The target was an HPt (histidine-containing phosphotransfer) domain-containing protein from Pseudomonadaceae.

Target sequence: MTTDLPDIDPSVQNALRELMQDDYRLLVETFLNDALRRLTDLREALLAGRWDAFRQSAHSFRGSCGNMGALALERTCSIAERAGLERDATAAEGALVELELLHARIVPLMRSRLDI

Starting minibinder: MPKTFKNEEEAVEYLIKVFREHGIDEDDTEKIIEAFKKGNLRKVLEISRKYHALELFFEVVQAWPQVNQ

Folding the sequences together gives this model.
Amino acid sequence: MTTDLPDIDPSVQNALRELMQDDYRLLVETFLNDALRRLTDLREALLAGRWDAFRQSAHSFRGSCGNMGALALERTCSIAERAGLERDATAAEGALVELELLHARIVPLMRSRLDI
Amino acid sequence: MPKTFKNEEEAVEYLIKVFREHGIDEDDTEKIIEAFKKGNLRKVLEISRKYHALELFFEVVQAWPQVNQ
């Protein structure tokens, strides 16, 4: 499913680097910390059966991923958001597991761009 | 999501509405608007971090080309 989308859209990241200059590192670190918070929020909401909270966290995380060019994450956030709307626990768990895997994968990829 | 504004005033009005919807206090709203007008993206990002609301930063960025180019 997410194999058709890259982890990072390099044109988006290059545009962000040009825009932010010396502050690009701060932006990337902000996103990675935000992503971790969103995963924690999603897990807690799912465990509590709080479907509106789950959907809202997935929606917010999707927006951040899109703005950063995190394409695979963004698509999986859309799946999580739909699962929350439908109150589909099996789909929500599957999407969250995938989000966790994709996050683990994107962290070193984005951090390697800071050393360029 | 690109935004089209006729002038800086219209962009500012939109951003104030967005900030209000996110519960940003009036003092921080004034600081973000001042930073937007001066092209200080670092300050905008710092305030967005305070509210755990990276989407605020990107709302400002999307308004940027209409006014600050």
């Amino acid at each position: 499913m997410t194999t058709d989308l890259p982890d990072i859209d390099p044109s988006v990241q290059n545009a962000l680097r040009e825009l932010m200059q010396d502050d690009y590192r701060l932006l990337v670190e902000t996103f990675l910390n935000d992503a971790l918070r969103r995963l924690t929020d999603l897990r807690e909401a799912l465990l509590a059966g709080r479907w509106d909270a789950f959907r809202q966290s997935a929606h917010s995380f999707r927006g951040s991923c899109g703005n950063m060019g995190a394409l695979a994450l963004e698509r999986t956030c859309s799946i999580a958001e739909r699962a929350g709307l439908e109150r589909d626990a099996t789909a929500a768990e599957g999407a969250l597991v995938e989000l966790e895997l994709l996050h683990a994968r994107i962290v070193p990829l984005m951090r390697s761009r800071l050393d360029i | 999501m690109p935004k089209t504004f006729k002038n800086e005033e219209e962009a500012v009005e939109y951003l104030i509405k967005v900030f209000r919807e996110h519960g940003i206090d009036e003092d921080d709203t004034e600081k973000i608007i001042e930073a937007f007008k001066k092209g200080n993206l670092r300050k905008v990002l710092e305030i967005s971090r305070k509210y755990h609301a990276l989407e605020l930063f990107f709302e400002v960025v999307q308004a940027w080309p209409q006014v600050n180019q």

Nothing was measured at the bench; all structures and effects on binding were computational predictions.

The first round made the swap V61→A in the binder's fourth helix, where valine rested against target L19. Predicted affinity was essentially unchanged, and the starting design was retained. Alanine only grazed L19, suggesting that the fuller contact had contributed little.

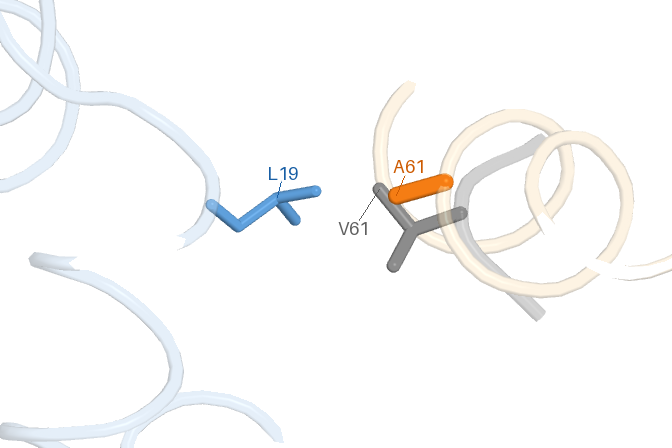
Binder swap V61→A beside target L19, with the old side chain in gray, the new one in orange and the target residue in blue. The close-ups each come from a single predicted structure, whose polar contacts are dashed; only those that persist from model to model count as bonds in the text.

R49→N, in the binder's third helix, replaced an arginine that lay against target T30. The variant was predicted to bind about as tightly as the start and was not kept. Asparagine still reached T30, so this contact apparently required neither length nor positive charge.

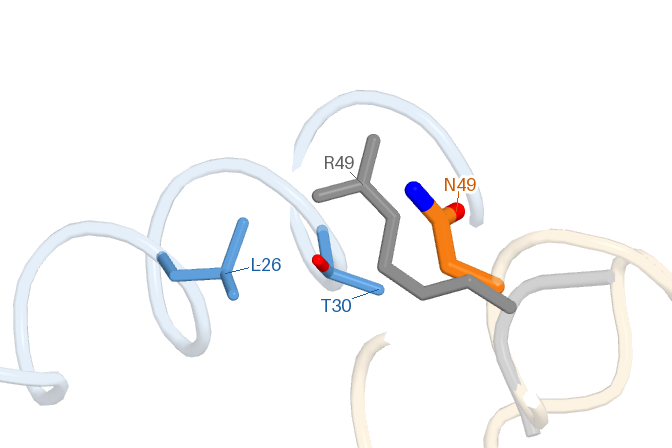
Binder swap R49→N with target L26 and T30.

Next, L54→V shortened a fourth-helix leucine of the binder that packed against target F31. Predicted affinity fell sharply. The variant could not be placed reliably on the target. Valine has less reach and is less suited to helices, and either property might have disturbed packing against the aromatic ring.

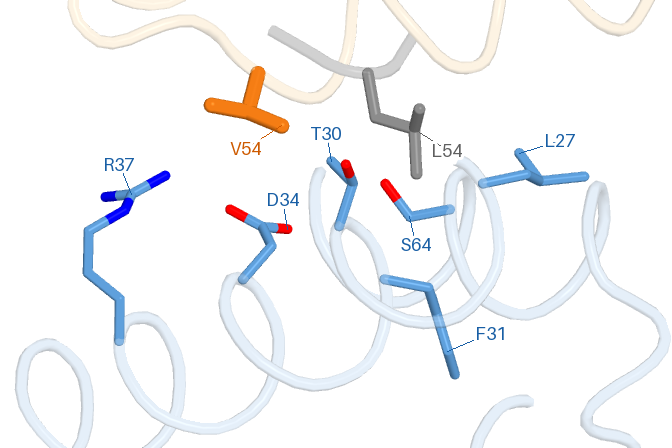
Binder swap L54→V with target L27, T30, F31, D34, R37 and S64.

In the fourth round, P65→I replaced a proline late in the binder's fourth helix that had no persistent contact with the target. Predicted affinity rose, and this became the best design so far. Isoleucine made no persistent contact in this round either, leaving the gain unexplained by contacts. One possibility is that the helix became more regular, since proline lacks the amide hydrogen used in helical hydrogen bonding.

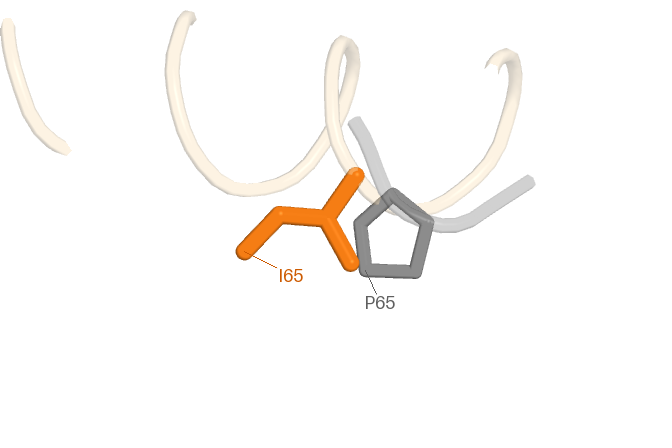
Binder swap P65→I, with no target residue near enough to be drawn.

With I65 carried forward, E55→D shortened a fourth-helix glutamate that formed a salt bridge with target R38. Predicted affinity held level, and glutamate stayed. Aspartate lost the bridge and merely brushed target S60 and S64, which suggested that the charge pair added little.

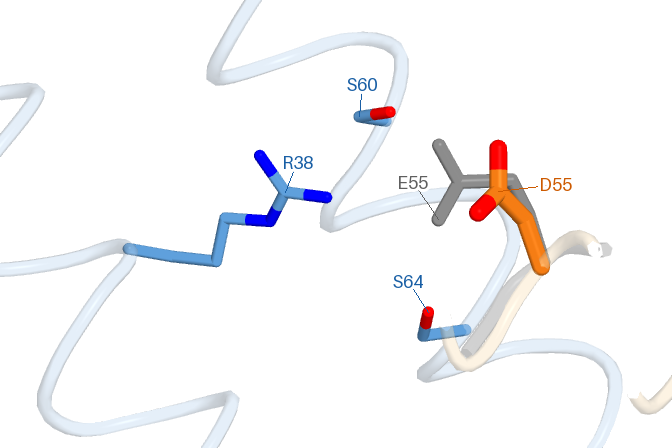
Binder swap E55→D with target R38, S60 and S64.

L54→R put arginine in place of the binder leucine that met target F31. This variant was predicted to bind far more weakly than the best design so far. No dependable bound arrangement emerged, plausibly because a long, charged side chain was a poor substitute for leucine against a nonpolar ring.

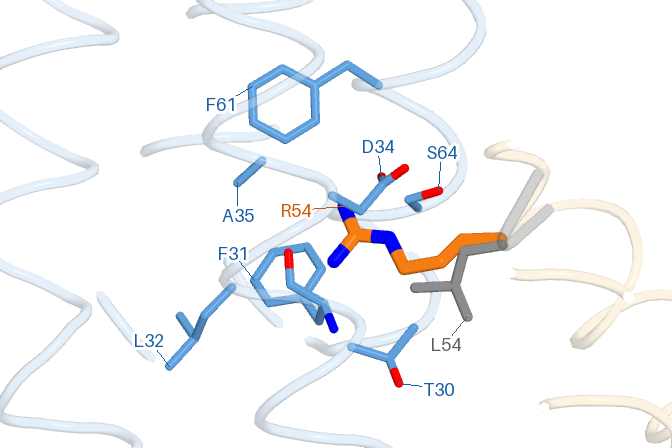
Binder swap L54→R, laid onto the earlier design's pose, with target T30, F31, L32, D34, A35, F61 and S64.

The seventh round, F58→L, removed an aromatic ring in the binder's fourth helix that lay against target N67 and M68. A large fall in predicted affinity followed. The binder's position became uncertain, so no new contacts could be assigned. Although hydrophobic, leucine probably could not replace the broad, flat surface of phenylalanine.

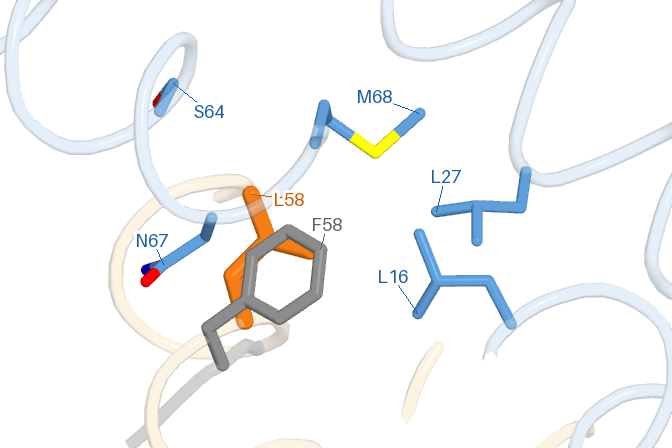
Binder swap F58→L with target L16, L27, S64, N67 and M68.

In the binder's third helix, L41→Y replaced a leucine nestled against target L19 and M20. Predicted affinity fell, and the swap was dropped. Tyrosine touched the same residues, so lost contacts did not explain the result. Its larger ring and polar hydroxyl may have fitted this nonpolar patch less well.

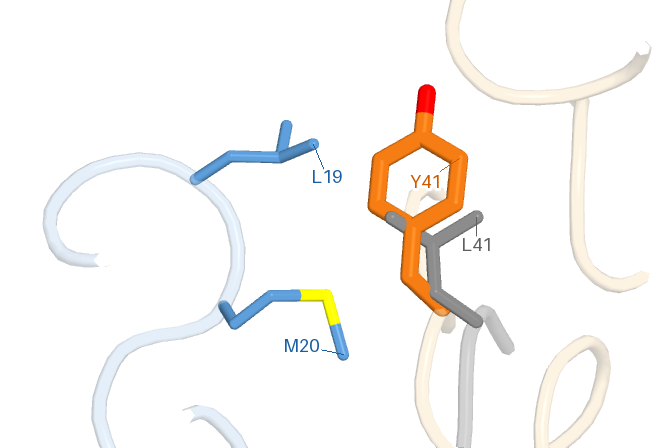
Binder swap L41→Y with target L19 and M20.

V67→I enlarged a valine near the end of the binder's fourth helix that had no regular partner on the target. There was no appreciable change in predicted affinity, and valine was retained. Isoleucine also found no partner, so its extra carbon presumably had little to offer.

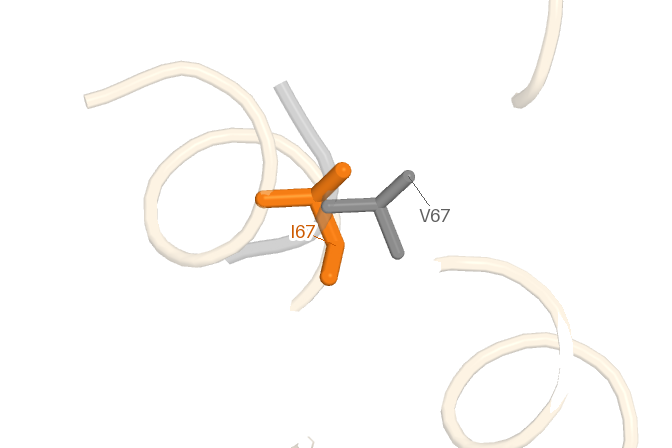
Binder swap V67→I, with no target residue close enough to show.

The tenth round made H52→G in the loop between the binder's third and fourth helices, where histidine leaned against target R37. Predicted affinity fell steeply, and the complex could no longer be modelled with confidence. Glycine both removes the side chain and loosens the backbone, so lost packing, a more mobile loop or both could have been responsible.

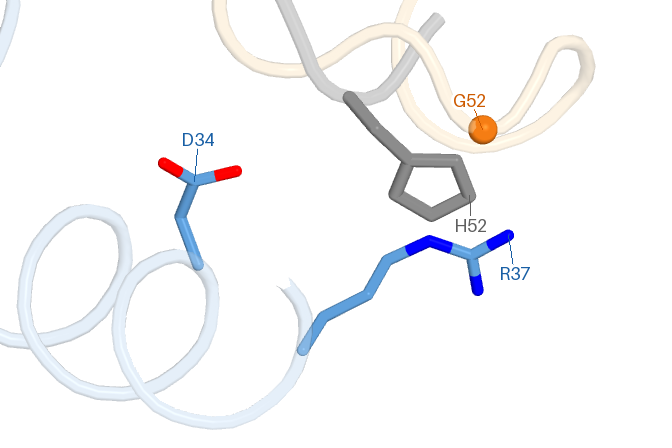
Binder swap H52→G with target D34 and R37.

P2→S altered a proline in the binder's N-terminal loop that made no lasting contact with the target. The variant was predicted to bind much as before and was set aside. Serine likewise made none, consistent with a position outside the interface.

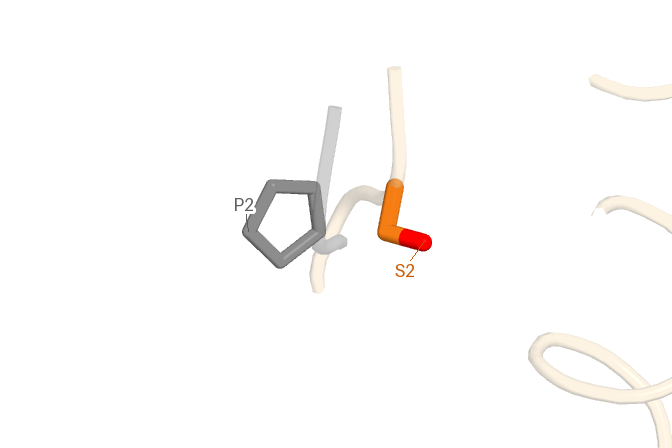
Binder swap P2→S, with no target residue within drawing range.

R49→E reversed the charge of a binder arginine that, in the best design so far, touched target L26 and T30 and hydrogen-bonded to the latter. Predicted affinity scarcely moved, and arginine stayed. Glutamate kept only the packing against T30. Together with the asparagine result, this implied that charge mattered little here and that the hydrogen bond was dispensable.

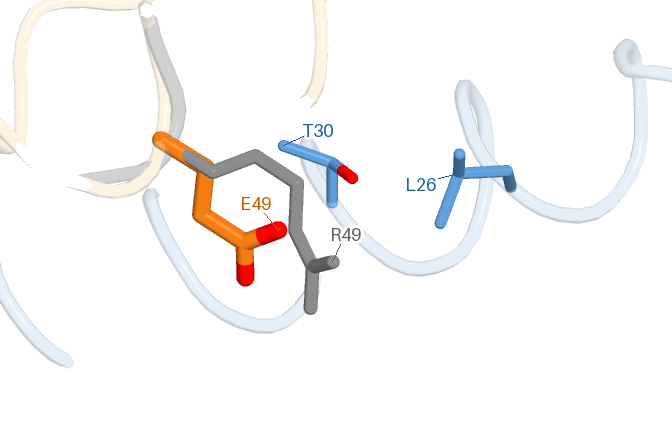
Binder swap R49→E with target L26 and T30.

E55→N then removed the charge from the binder glutamate paired with target R38. Predicted affinity remained about the same, and the swap was not adopted. Asparagine made only glancing contact with target S64. As with aspartate, the salt bridge seemed expendable, perhaps because water competes well for charged groups at a protein surface.

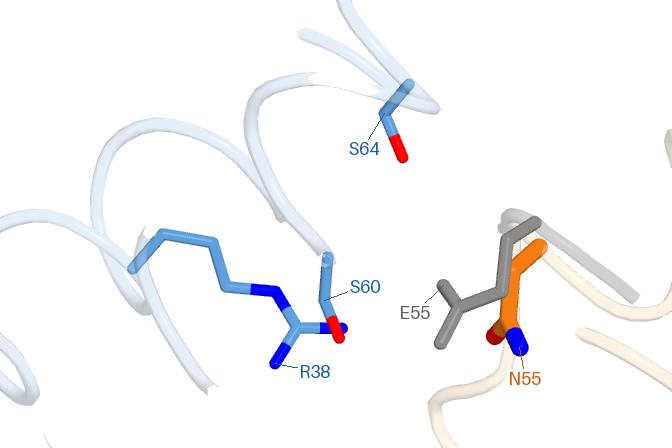
Binder swap E55→N with target R38, S60 and S64.

In the fourteenth round, L54→P exchanged the binder leucine resting on target F31 for proline. The variant was predicted to bind much more weakly. It had no trustworthy placement on the target. Proline may have distorted the helix, but the similar losses with valine and arginine pointed to leucine's particular fit as the common factor.

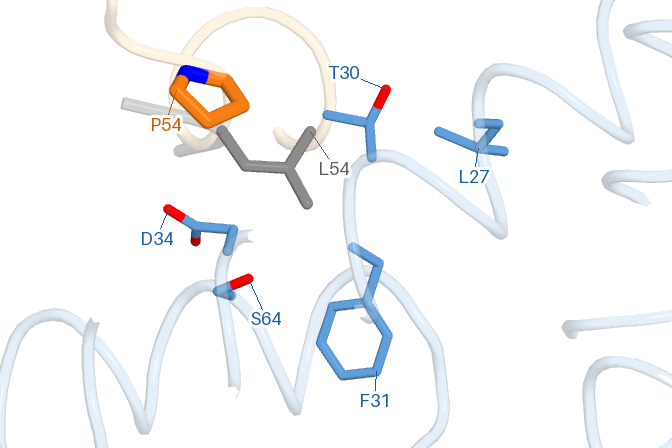
Binder swap L54→P with target L27, T30, F31, D34 and S64.

V61→A was tried again, now in the binder carrying I65, where valine only skimmed target L19. Predicted affinity rose, making this the best design so far. Alanine touched L19 just as lightly, so the contacts offered no explanation. Its small size and preference for helices may have become useful only once isoleucine had replaced the proline one turn away.

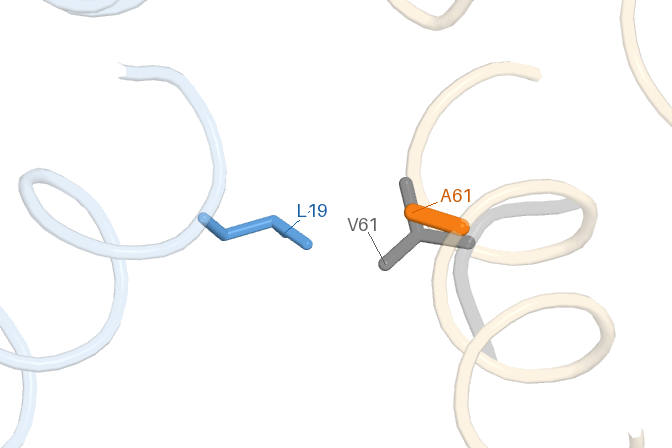
Binder swap V61→A with target L19.

On the binder carrying both A61 and I65, L41→Y again replaced the leucine that sat against target L19 and M20. The fall in predicted affinity was large this time. Tyrosine once more kept both partners, supporting the inference of a poorer fit, although the contacts did not show why the penalty had grown.

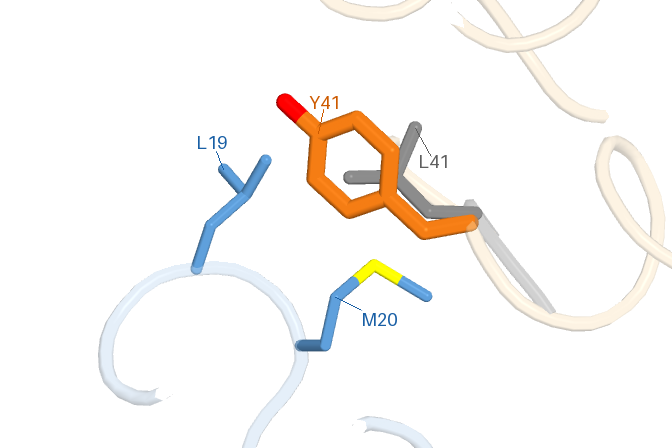
Binder swap L41→Y beside target L19 and M20.

E55→D was also repeated on this background, where the binder glutamate still formed its salt bridge with target R38. Predicted affinity was little altered, and the swap was not kept. Aspartate had no consistent target contact, and binder R42 lost its packing against target L26, both apparently at little cost.

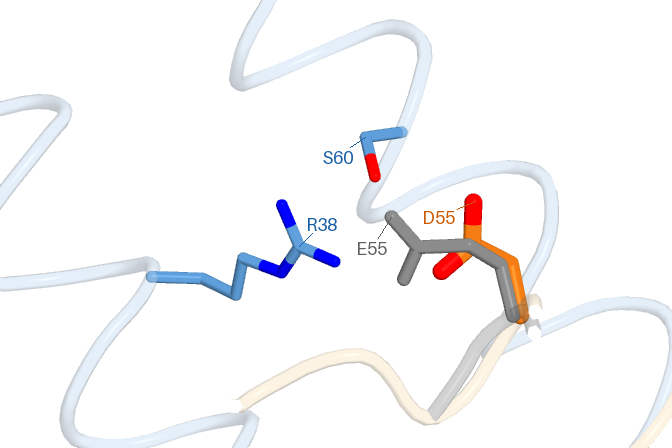
Binder swap E55→D with target R38 and S60.

The best design overall carried V61→A/P65→I. It was predicted to bind more tightly than the start, and its interface was modelled with confidence. In this complex, binder W64 and I65 both lay against target L19, although I65 had shown no persistent contact when introduced.

Final sequence: MPKTFKNEEEAVEYLIKVFREHGIDEDDTEKIIEAFKKGNLRKVLEISRKYHALELFFEVAQAWIQVNQ

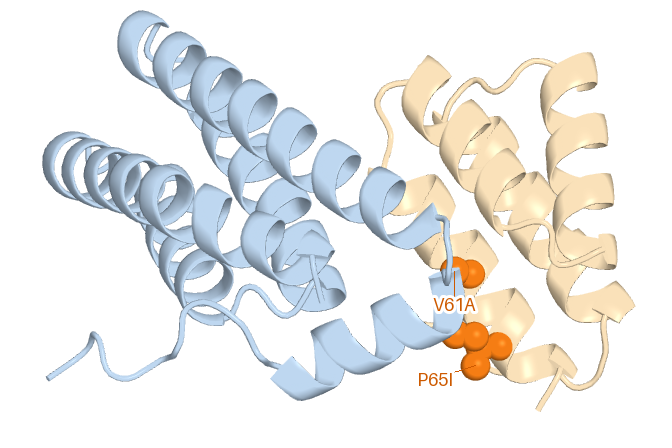
The whole final complex, with the target in pale blue, the binder in pale orange and the side chains changed by V61→A/P65→I as orange spheres.

For this target, the predictions favored closely fitted hydrophobic side chains on the binder's third and fourth helices. The clearest preferences were for leucine at 54 against target F31, an aromatic ring at 58 against target N67 and M68, and leucine at 41 against target L19 and M20, together with the loop histidine at 52 against target R37. Binder L45 and F57 added packing around target L27, binder R42 formed a salt bridge with target D23, and binder Q62 hydrogen-bonded to target N67, but no swap tested their importance. Binder positions 49 and 55 accepted the polar alternatives tried, while the gains came from isoleucine in place of proline at 65 and, with that present, alanine at 61. The predictions argued against valine, arginine or proline at 54, leucine at 58, glycine at 52 and tyrosine at 41.